# Mutating a nanobody against dihydroneopterin aldolase

The starting design was a 122-residue nanobody with no reliable position on its target, dihydroneopterin aldolase from Actinomycetes. Nothing was tested at the bench, so all structures and binding effects here are model predictions.

Target sequence: MTDSISLRSLKVRGNHGWFDFERVEGQEFVIDAVLEMDLALAAATDDLADTFSYIDLGEKLQEIVAGEPVKLIETLAERLVAACLSDQRVSAATITVHKPQAQLPFQFEDVAVTIRREQQPQQSA

Starting nanobody: QVQLVESGGGLVQPGGSLRLSCAASGFTFDNTIVGWYRQAPGKQRELVARFLSEDIMLYADSVKGRFTISGDNAKNTVYLQMNSLKPEDTAVYYCNALLYKIGPGLRRPEYWGQGTQVTVSS

Here is the predicted structure of the unmutated complex.
Amino acid sequence: MTDSISLRSLKVRGNHGWFDFERVEGQEFVIDAVLEMDLALAAATDDLADTFSYIDLGEKLQEIVAGEPVKLIETLAERLVAACLSDQRVSAATITVHKPQAQLPFQFEDVAVTIRREQQPQQSA
Amino acid sequence: QVQLVESGGGLVQPGGSLRLSCAASGFTFDNTIVGWYRQAPGKQRELVARFLSEDIMLYADSVKGRFTISGDNAKNTVYLQMNSLKPEDTAVYYCNALLYKIGPGLRRPEYWGQGTQVTVSS
Repeated sequence: MTDSISLRSLKVRGNHGWFDFERVEGQEFVIDAVLEMDLALAAATDDLADTFSYIDLGEKLQEIVAGEPVKLIETLAERLVAACLSDQRVSAATITVHKPQAQLPFQFEDVAVTIRREQQPQQSA
Repeated sequence: QVQLVESGGGLVQPGGSLRLSCAASGFTFDNTIVGWYRQAPGKQRELVARFLSEDIMLYADSVKGRFTISGDNAKNTVYLQMNSLKPEDTAVYYCNALLYKIGPGLRRPEYWGQGTQVTVSS
């Protein structure tokens, strides 16, 4: 039973893809992020200082998707999940990268990858 | 030897028709996306049409309704039927092939032909 914050259907244009035309033309990617974390303190105090900023997260994820291209959406998903886990309050994060505009030789509604990564303990000096 | 060879270009009057062909040797089109691009003098190369499968084709807005892309797997050839040609269609037309899988002897995901000139002029 783990509390979570979700940011769903974040739509961002990016230039990721295996083919050169994908990196030149770009397409709209759709991102789902689910962050597992304890929400009890923020709920108890009702204080903005105790909450997680999903606005800051959304801006960071947008920057990554609109930024440096990669060939595989698996690689993009790893970058996005790493950004989610940069806050130590996040115990695990799940990223789905959707590529609904992919040009494939068959009819489909969507193609996506989903990864989940758990927080790494912070190493002491 | 991997090769794409375009043919069928030429000089035609406005309103006329041409059919371009792109024939492959050294590989087969059955695991590829085939595209037609064009480049007019002083302009960037632009997508004209893309053949993903017999049921899935994409066209640039400027050619929709006038151009048709099709394939013939038995002849390992992709065609571009160009109707109602306009002076603005004057360009070198290039075929390219994009491979879903890089197999033995194929080191690149993308191959280009040398191009065929299309000139639409009275």

Numbering runs sequentially along each chain, without an antibody scheme. Mutations are always in the binder, and each variant was built from and compared with the running best.

## I33->N, R50->A, L99->D, P109->A

This variant was predicted to lose affinity. The mutations spanned all three CDRs, but neither parent nor variant docked convincingly, so no contacts explained the loss.

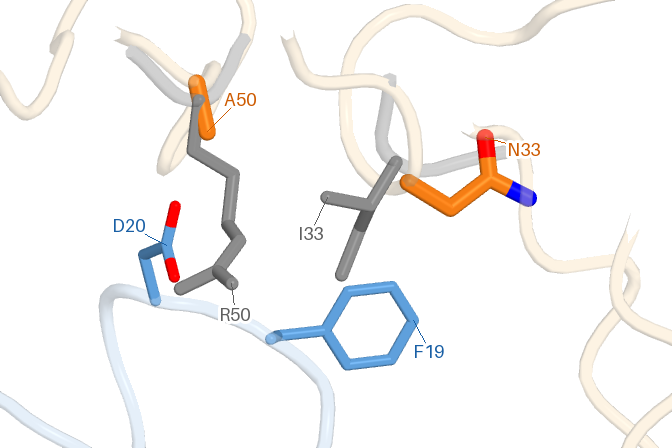
R50->A and I33->N with target F19 and D20, showing old side chains in gray, new ones in orange and target residues in blue. The close-ups each come from a single predicted structure, whose polar contacts are dashed; a bond that most other predictions lack is treated as absent in the text.

## I33->L, S53->L, L98->Y, L99->I

Modelled affinity after these mutations was reduced. Greasier residues in CDR2 and a bulkier one in CDR3 still left the binder without a dependable pose to interpret.

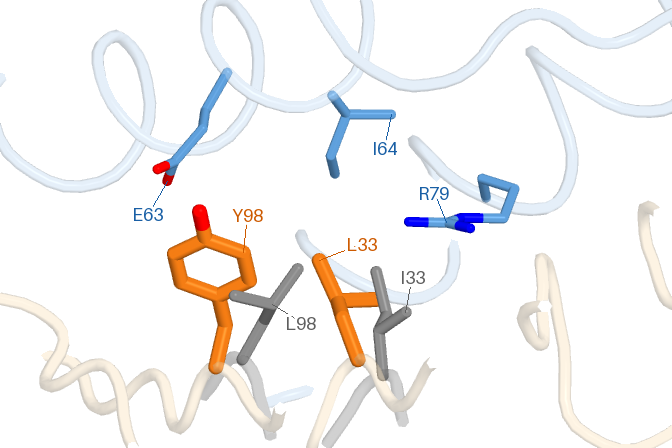
L98->Y and I33->L with target E63, I64 and R79.

## N31->Y, L98->A

Relative to the running best, predicted binding improved, and both mutations were kept. A credible pose appeared, with A98 in CDR3 against target F19 and F21, while Y31 in CDR1 made no lasting contact. A small side chain may have let those rings approach, though the two mutations were not separated.

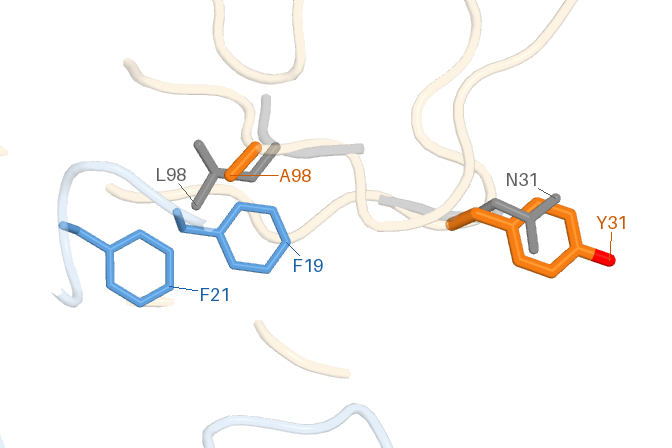
L98->A and N31->Y with target F19 and F21.

## L52->I, D55->I

With these CDR2 mutations, the binder was expected to bind less strongly. L52 had rested on target Q103 and D55 had grazed target Q107. With isoleucine at both positions, the pose became uncertain again.

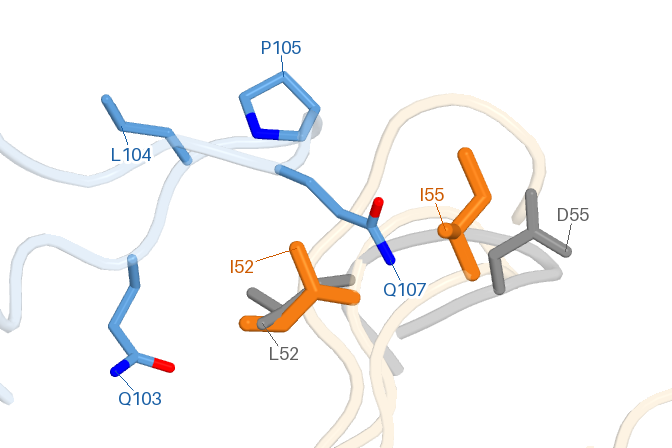
L52->I and D55->I with target Q103, L104, P105 and Q107.

## L58->K, R108->M, P109->Y

This variant gained a great deal of predicted affinity and became the running best. In CDR2, position 58 traded packing on target Q103 for a salt bridge to target E25, despite the like charge of target R13 nearby. In CDR3, R108 had held no contact, whereas M108 lay on target W18 and F19, a natural setting for a flexible nonpolar chain. Y109, like the proline, only brushed target F19.

The wider interface shifted too. CDR2 lost packing on target Q103, P105 and F106, while binder I33 picked up target Q103 and framework Y37 met target F21 and V24.

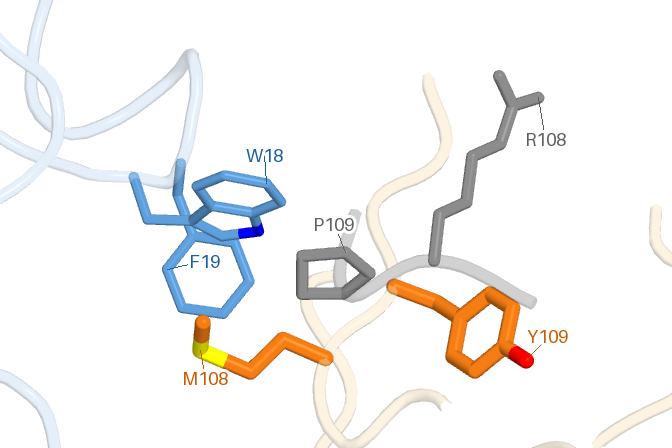
R108->M and P109->Y with target W18 and F19.

## L52->A, I56->T, Y100->L

Computed affinity after these mutations was sharply reduced. Position 52 still skimmed target Q103, and 56 stayed clear. In CDR3, L100 kept the tyrosine's packing on target F19, L104 and P105 but could not form its hydrogen bond to the target Q103 backbone. That was the visible loss, though not necessarily the cause.

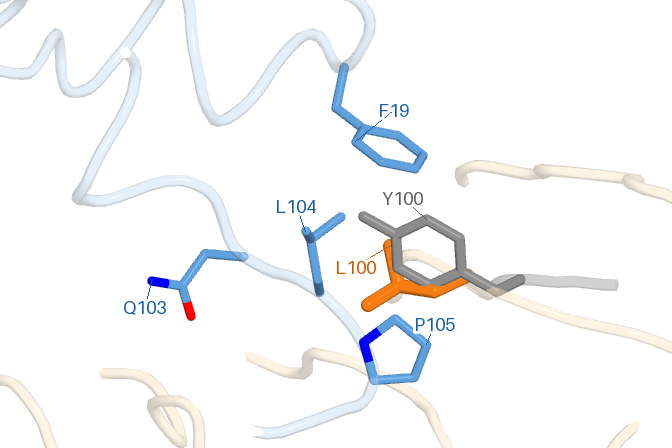
Y100->L with target F19, Q103, L104 and P105.

## R50->D, L52->I, Y100->D, Y109->R

Against the running best, predicted binding deteriorated badly, and no reliable pose remained. R50 in CDR2 had formed a salt bridge with target E25 and a hydrogen bond with target Q103. Aspartate would probably repel that glutamate, and D100 put charge where a ring had covered nonpolar surface. Positions 52 and 109 had been marginal contacts.

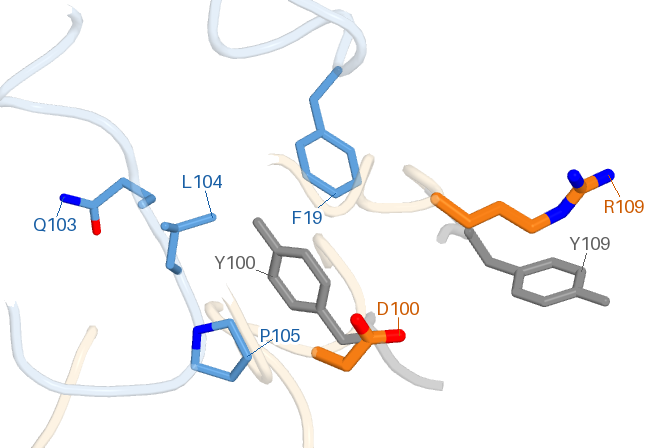
Y100->D and Y109->R with target F19, Q103, L104 and P105.

## L52->Y, L99->F, Y100->K

So mutated, the binder was expected to bind much less strongly. Y52 gained packing on target P105, and position 99 still just grazed target F19. K100 held none of the tyrosine's contacts, suggesting that this greasy patch did not suit a charge.

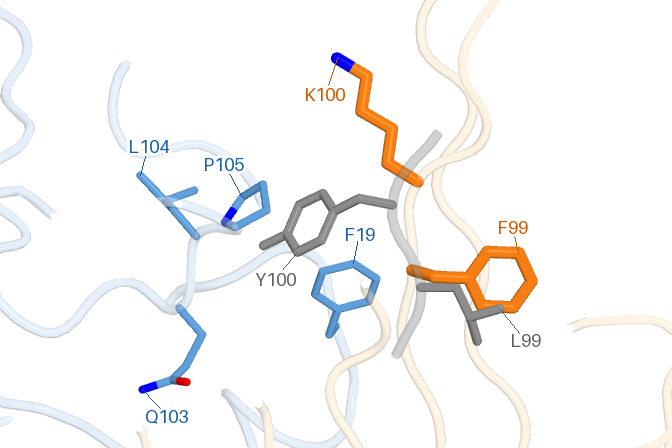
Y100->K and L99->F with target F19, Q103, L104 and P105.

## R50->S, F51->Y, N96->W, A98->F

This variant lost much of its predicted affinity, along with a trustworthy pose. Serine could not replace the R50 salt bridge. F51 had only skimmed target Q103, but large rings at 96 and 98 may have crowded target F21.

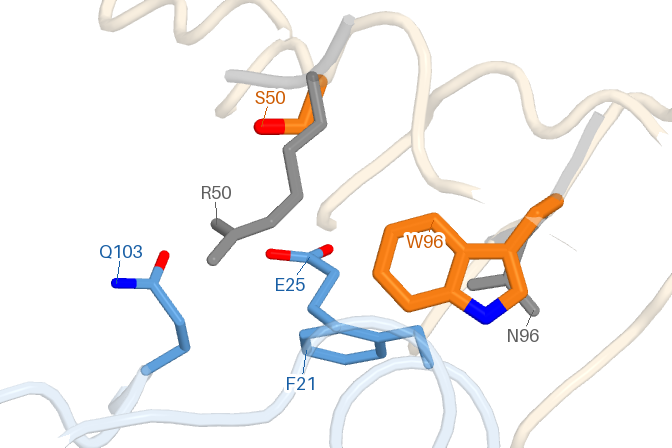
R50->S and N96->W with target F21, E25 and Q103.

## N96->L, A98->F, M108->S, E110->V

Modelled affinity after these CDR3 mutations was greatly reduced, and docking became uncertain. Position 98 was enlarged again, and serine removed most of the side chain covering target W18 and F19. E110 had hydrogen-bonded to the backbone of target D20 and F21, despite the negative charge on D20, and a valine side chain cannot do that.

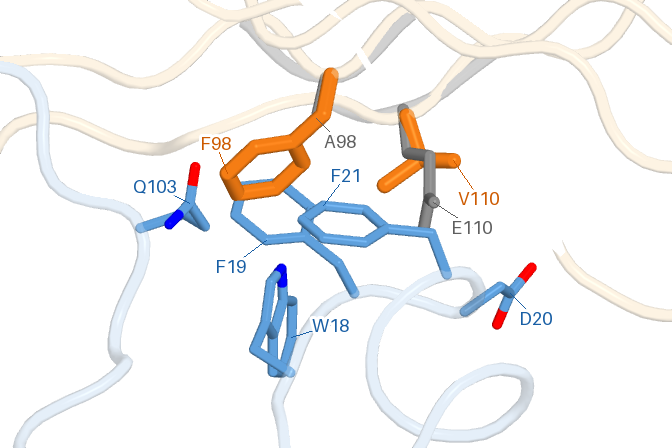
E110->V and A98->F with target W18, F19, D20, F21 and Q103.

## I56->G, A98->L

Relative to the running best, computed binding deteriorated steeply, with no convincing pose. I56 had not been holding the target, so suspicion fell on leucine crowding target F19 and F21 where alanine had fitted. Glycine might also have loosened CDR2.

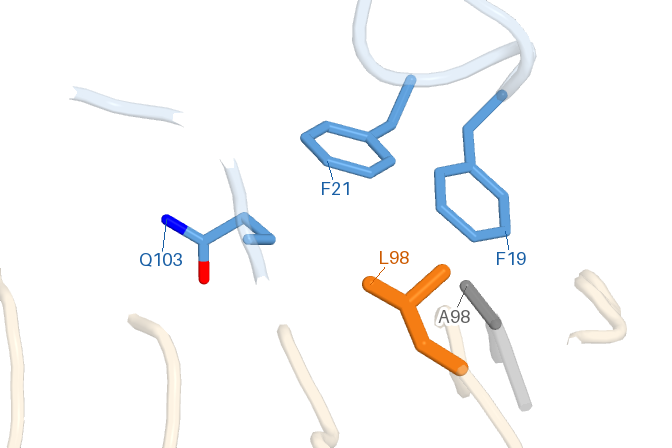
A98->L with target F19, F21 and Q103.

## V34->M, L52->A, E54->D, I56->T

With these mutations, the binder was predicted to bind more strongly, and all four were carried forward. None of the new CDR1 and CDR2 side chains held the target, and position 52 lost its faint touch on target Q103, so the benefit was probably indirect. Binder Y31 settled on target L104 and P105, framework R45 reached target V24, and Y100 left target L104.

L52->A and I56->T had also accompanied Y100->L, which made that leucine the likelier culprit in the earlier drop.

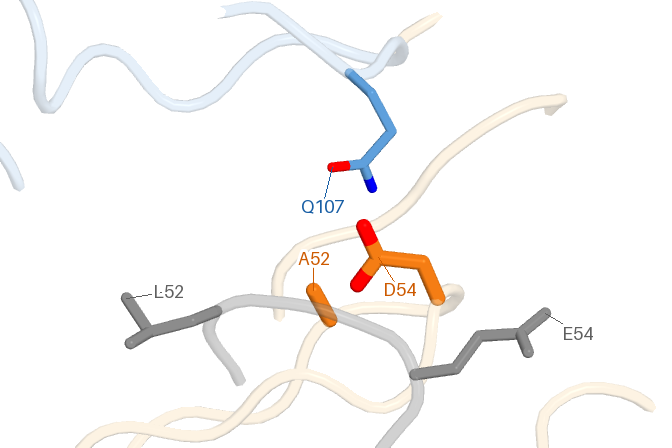
L52->A and E54->D with target Q107.

## R50->G, K58->R

This variant lost predicted affinity. R58 preserved the salt bridge to target E25, but G50 gave up the arginine's own salt bridge, its hydrogen bond to target Q103 and its packing on target F21. Framework W112 also left target V24. Extra packing by Y100 apparently did not compensate.

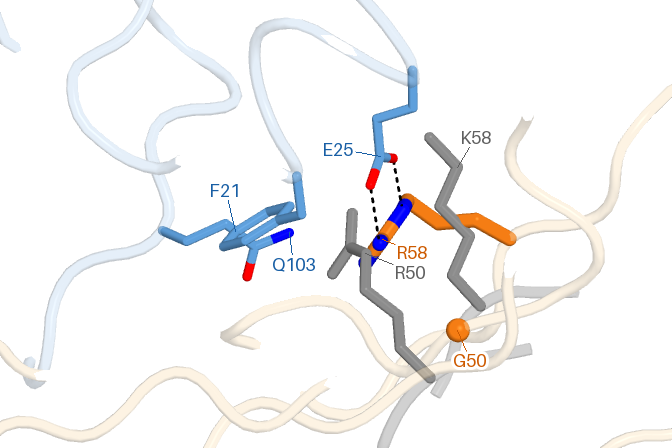
R50->G and K58->R with target F21, E25 and Q103.

## N96->R, Y100->D

Expected affinity after these mutations was far lower, and the pose was no longer dependable. Both put charge by nonpolar surface, which was probably costly: N96 had grazed target F21, and Y100 had covered target F19 and P105.

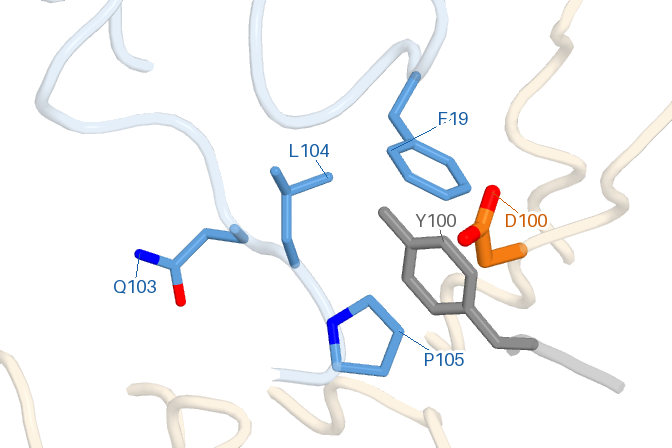
Y100->D with target F19, Q103, L104 and P105.

## T32->I, M57->T, G105->R

Against the running best, predicted binding persisted essentially unchanged, and the mutations were not kept. None of these binder positions held the target before or after. Elsewhere, Y31 gained a hydrogen bond to target Q103, while some packing on target V24 and Q103 lapsed.

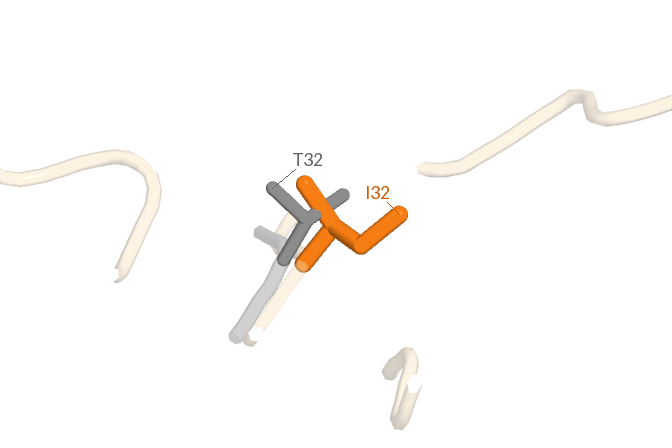
T32->I, with no target residue close enough to draw.

## Y31->M, K58->T, N96->I, I102->V

So mutated, the binder was expected to bind far less strongly. M31 lost the tyrosine's packing on target L104 and P105, and T58 only brushed target E25, without a salt bridge. Closer packing of I96 on target F21 apparently could not offset this. Position 102 stayed out of contact.

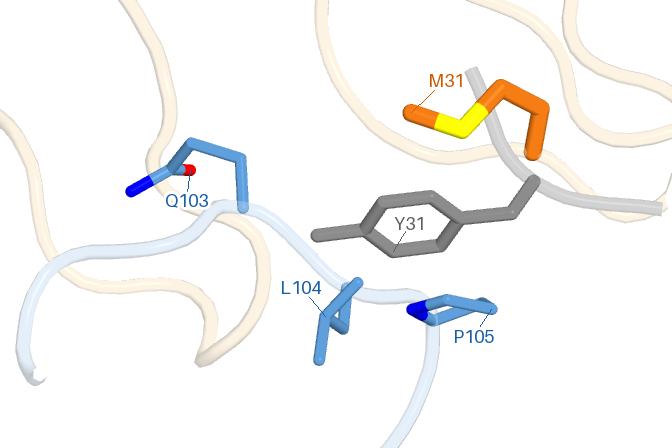
Y31->M with target Q103, L104 and P105.

## I33->P, R50->K, Y109->S, E110->D

This variant lost modelled affinity. P33 gave up the isoleucine's packing on target F21 and hardly reached target Q103. K50 kept the salt bridge to target E25 but none of the arginine's other contacts, and the K58 bridge disappeared. D110 preserved the backbone hydrogen bonds and position 109 remained marginal, so the damage more likely came from 33 and 50.

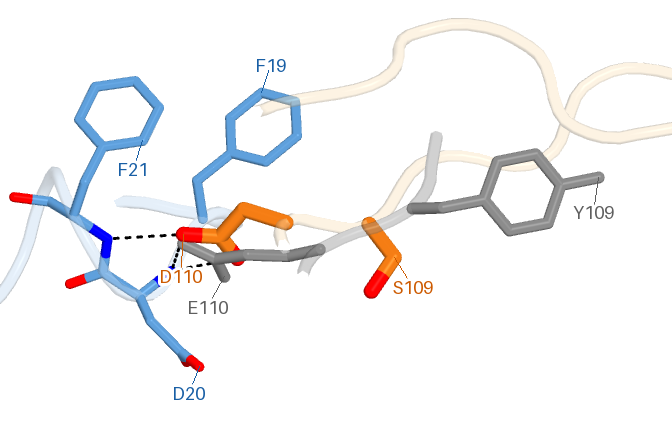
E110->D and Y109->S with target F19, D20 and F21.

## T32->L, D55->G, Y100->I, G105->R

Predicted affinity after these mutations was about the same, so the running best stood. Binder positions 32, 55 and 105 stayed off the target. I100 only grazed target F19 and P105 and lost the backbone hydrogen bond, but Y31 formed new ones to target Q103 and the L104 backbone. That may have compensated, and it suggested Y100 was not indispensable.

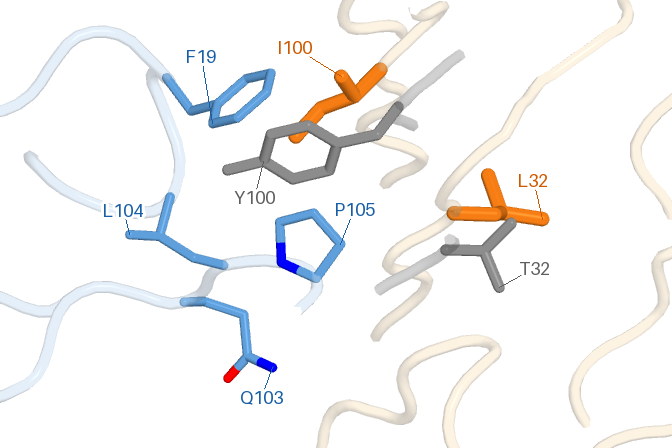
Y100->I and T32->L with target F19, Q103, L104 and P105.

## The resulting design

The best design overall carried N31->Y, V34->M, L52->A, E54->D, I56->T, L58->K, L98->A, R108->M and P109->Y. It was predicted to bind far better than the start, with moderate confidence in the interface.

Final nanobody: QVQLVESGGGLVQPGGSLRLSCAASGFTFDYTIMGWYRQAPGKQRELVARFASDDTMKYADSVKGRFTISGDNAKNTVYLQMNSLKPEDTAVYYCNAALYKIGPGLRMYEYWGQGTQVTVSS

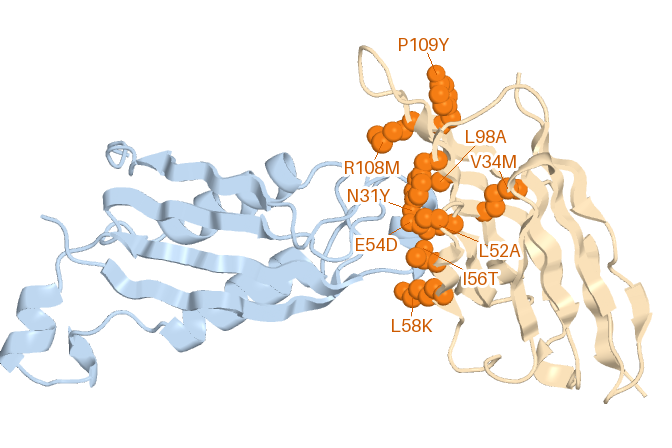
The final complex, with the target pale blue, the binder pale orange and side chains differing from the start as orange spheres.

## What this target wants

The predictions favored nonpolar cover for target W18, F19 and F21, supplied by binder M108, I33 and a small A98. Around target E25 they favored positive charge, with arginine at binder 50 and lysine at 58. The target's Q103 to P105 loop suited tyrosines at 31 and 100, while an acidic side chain at 110 bonded to the backbone of target D20 and F21. Framework Y37, R45, L47 and W112 completed the contact along the target's helical stretch from D20 to E25.

Because mutations always came in groups, each preference is an inference. The predictions argued most consistently against bulk at 98, charge at 100 and any replacement of R50.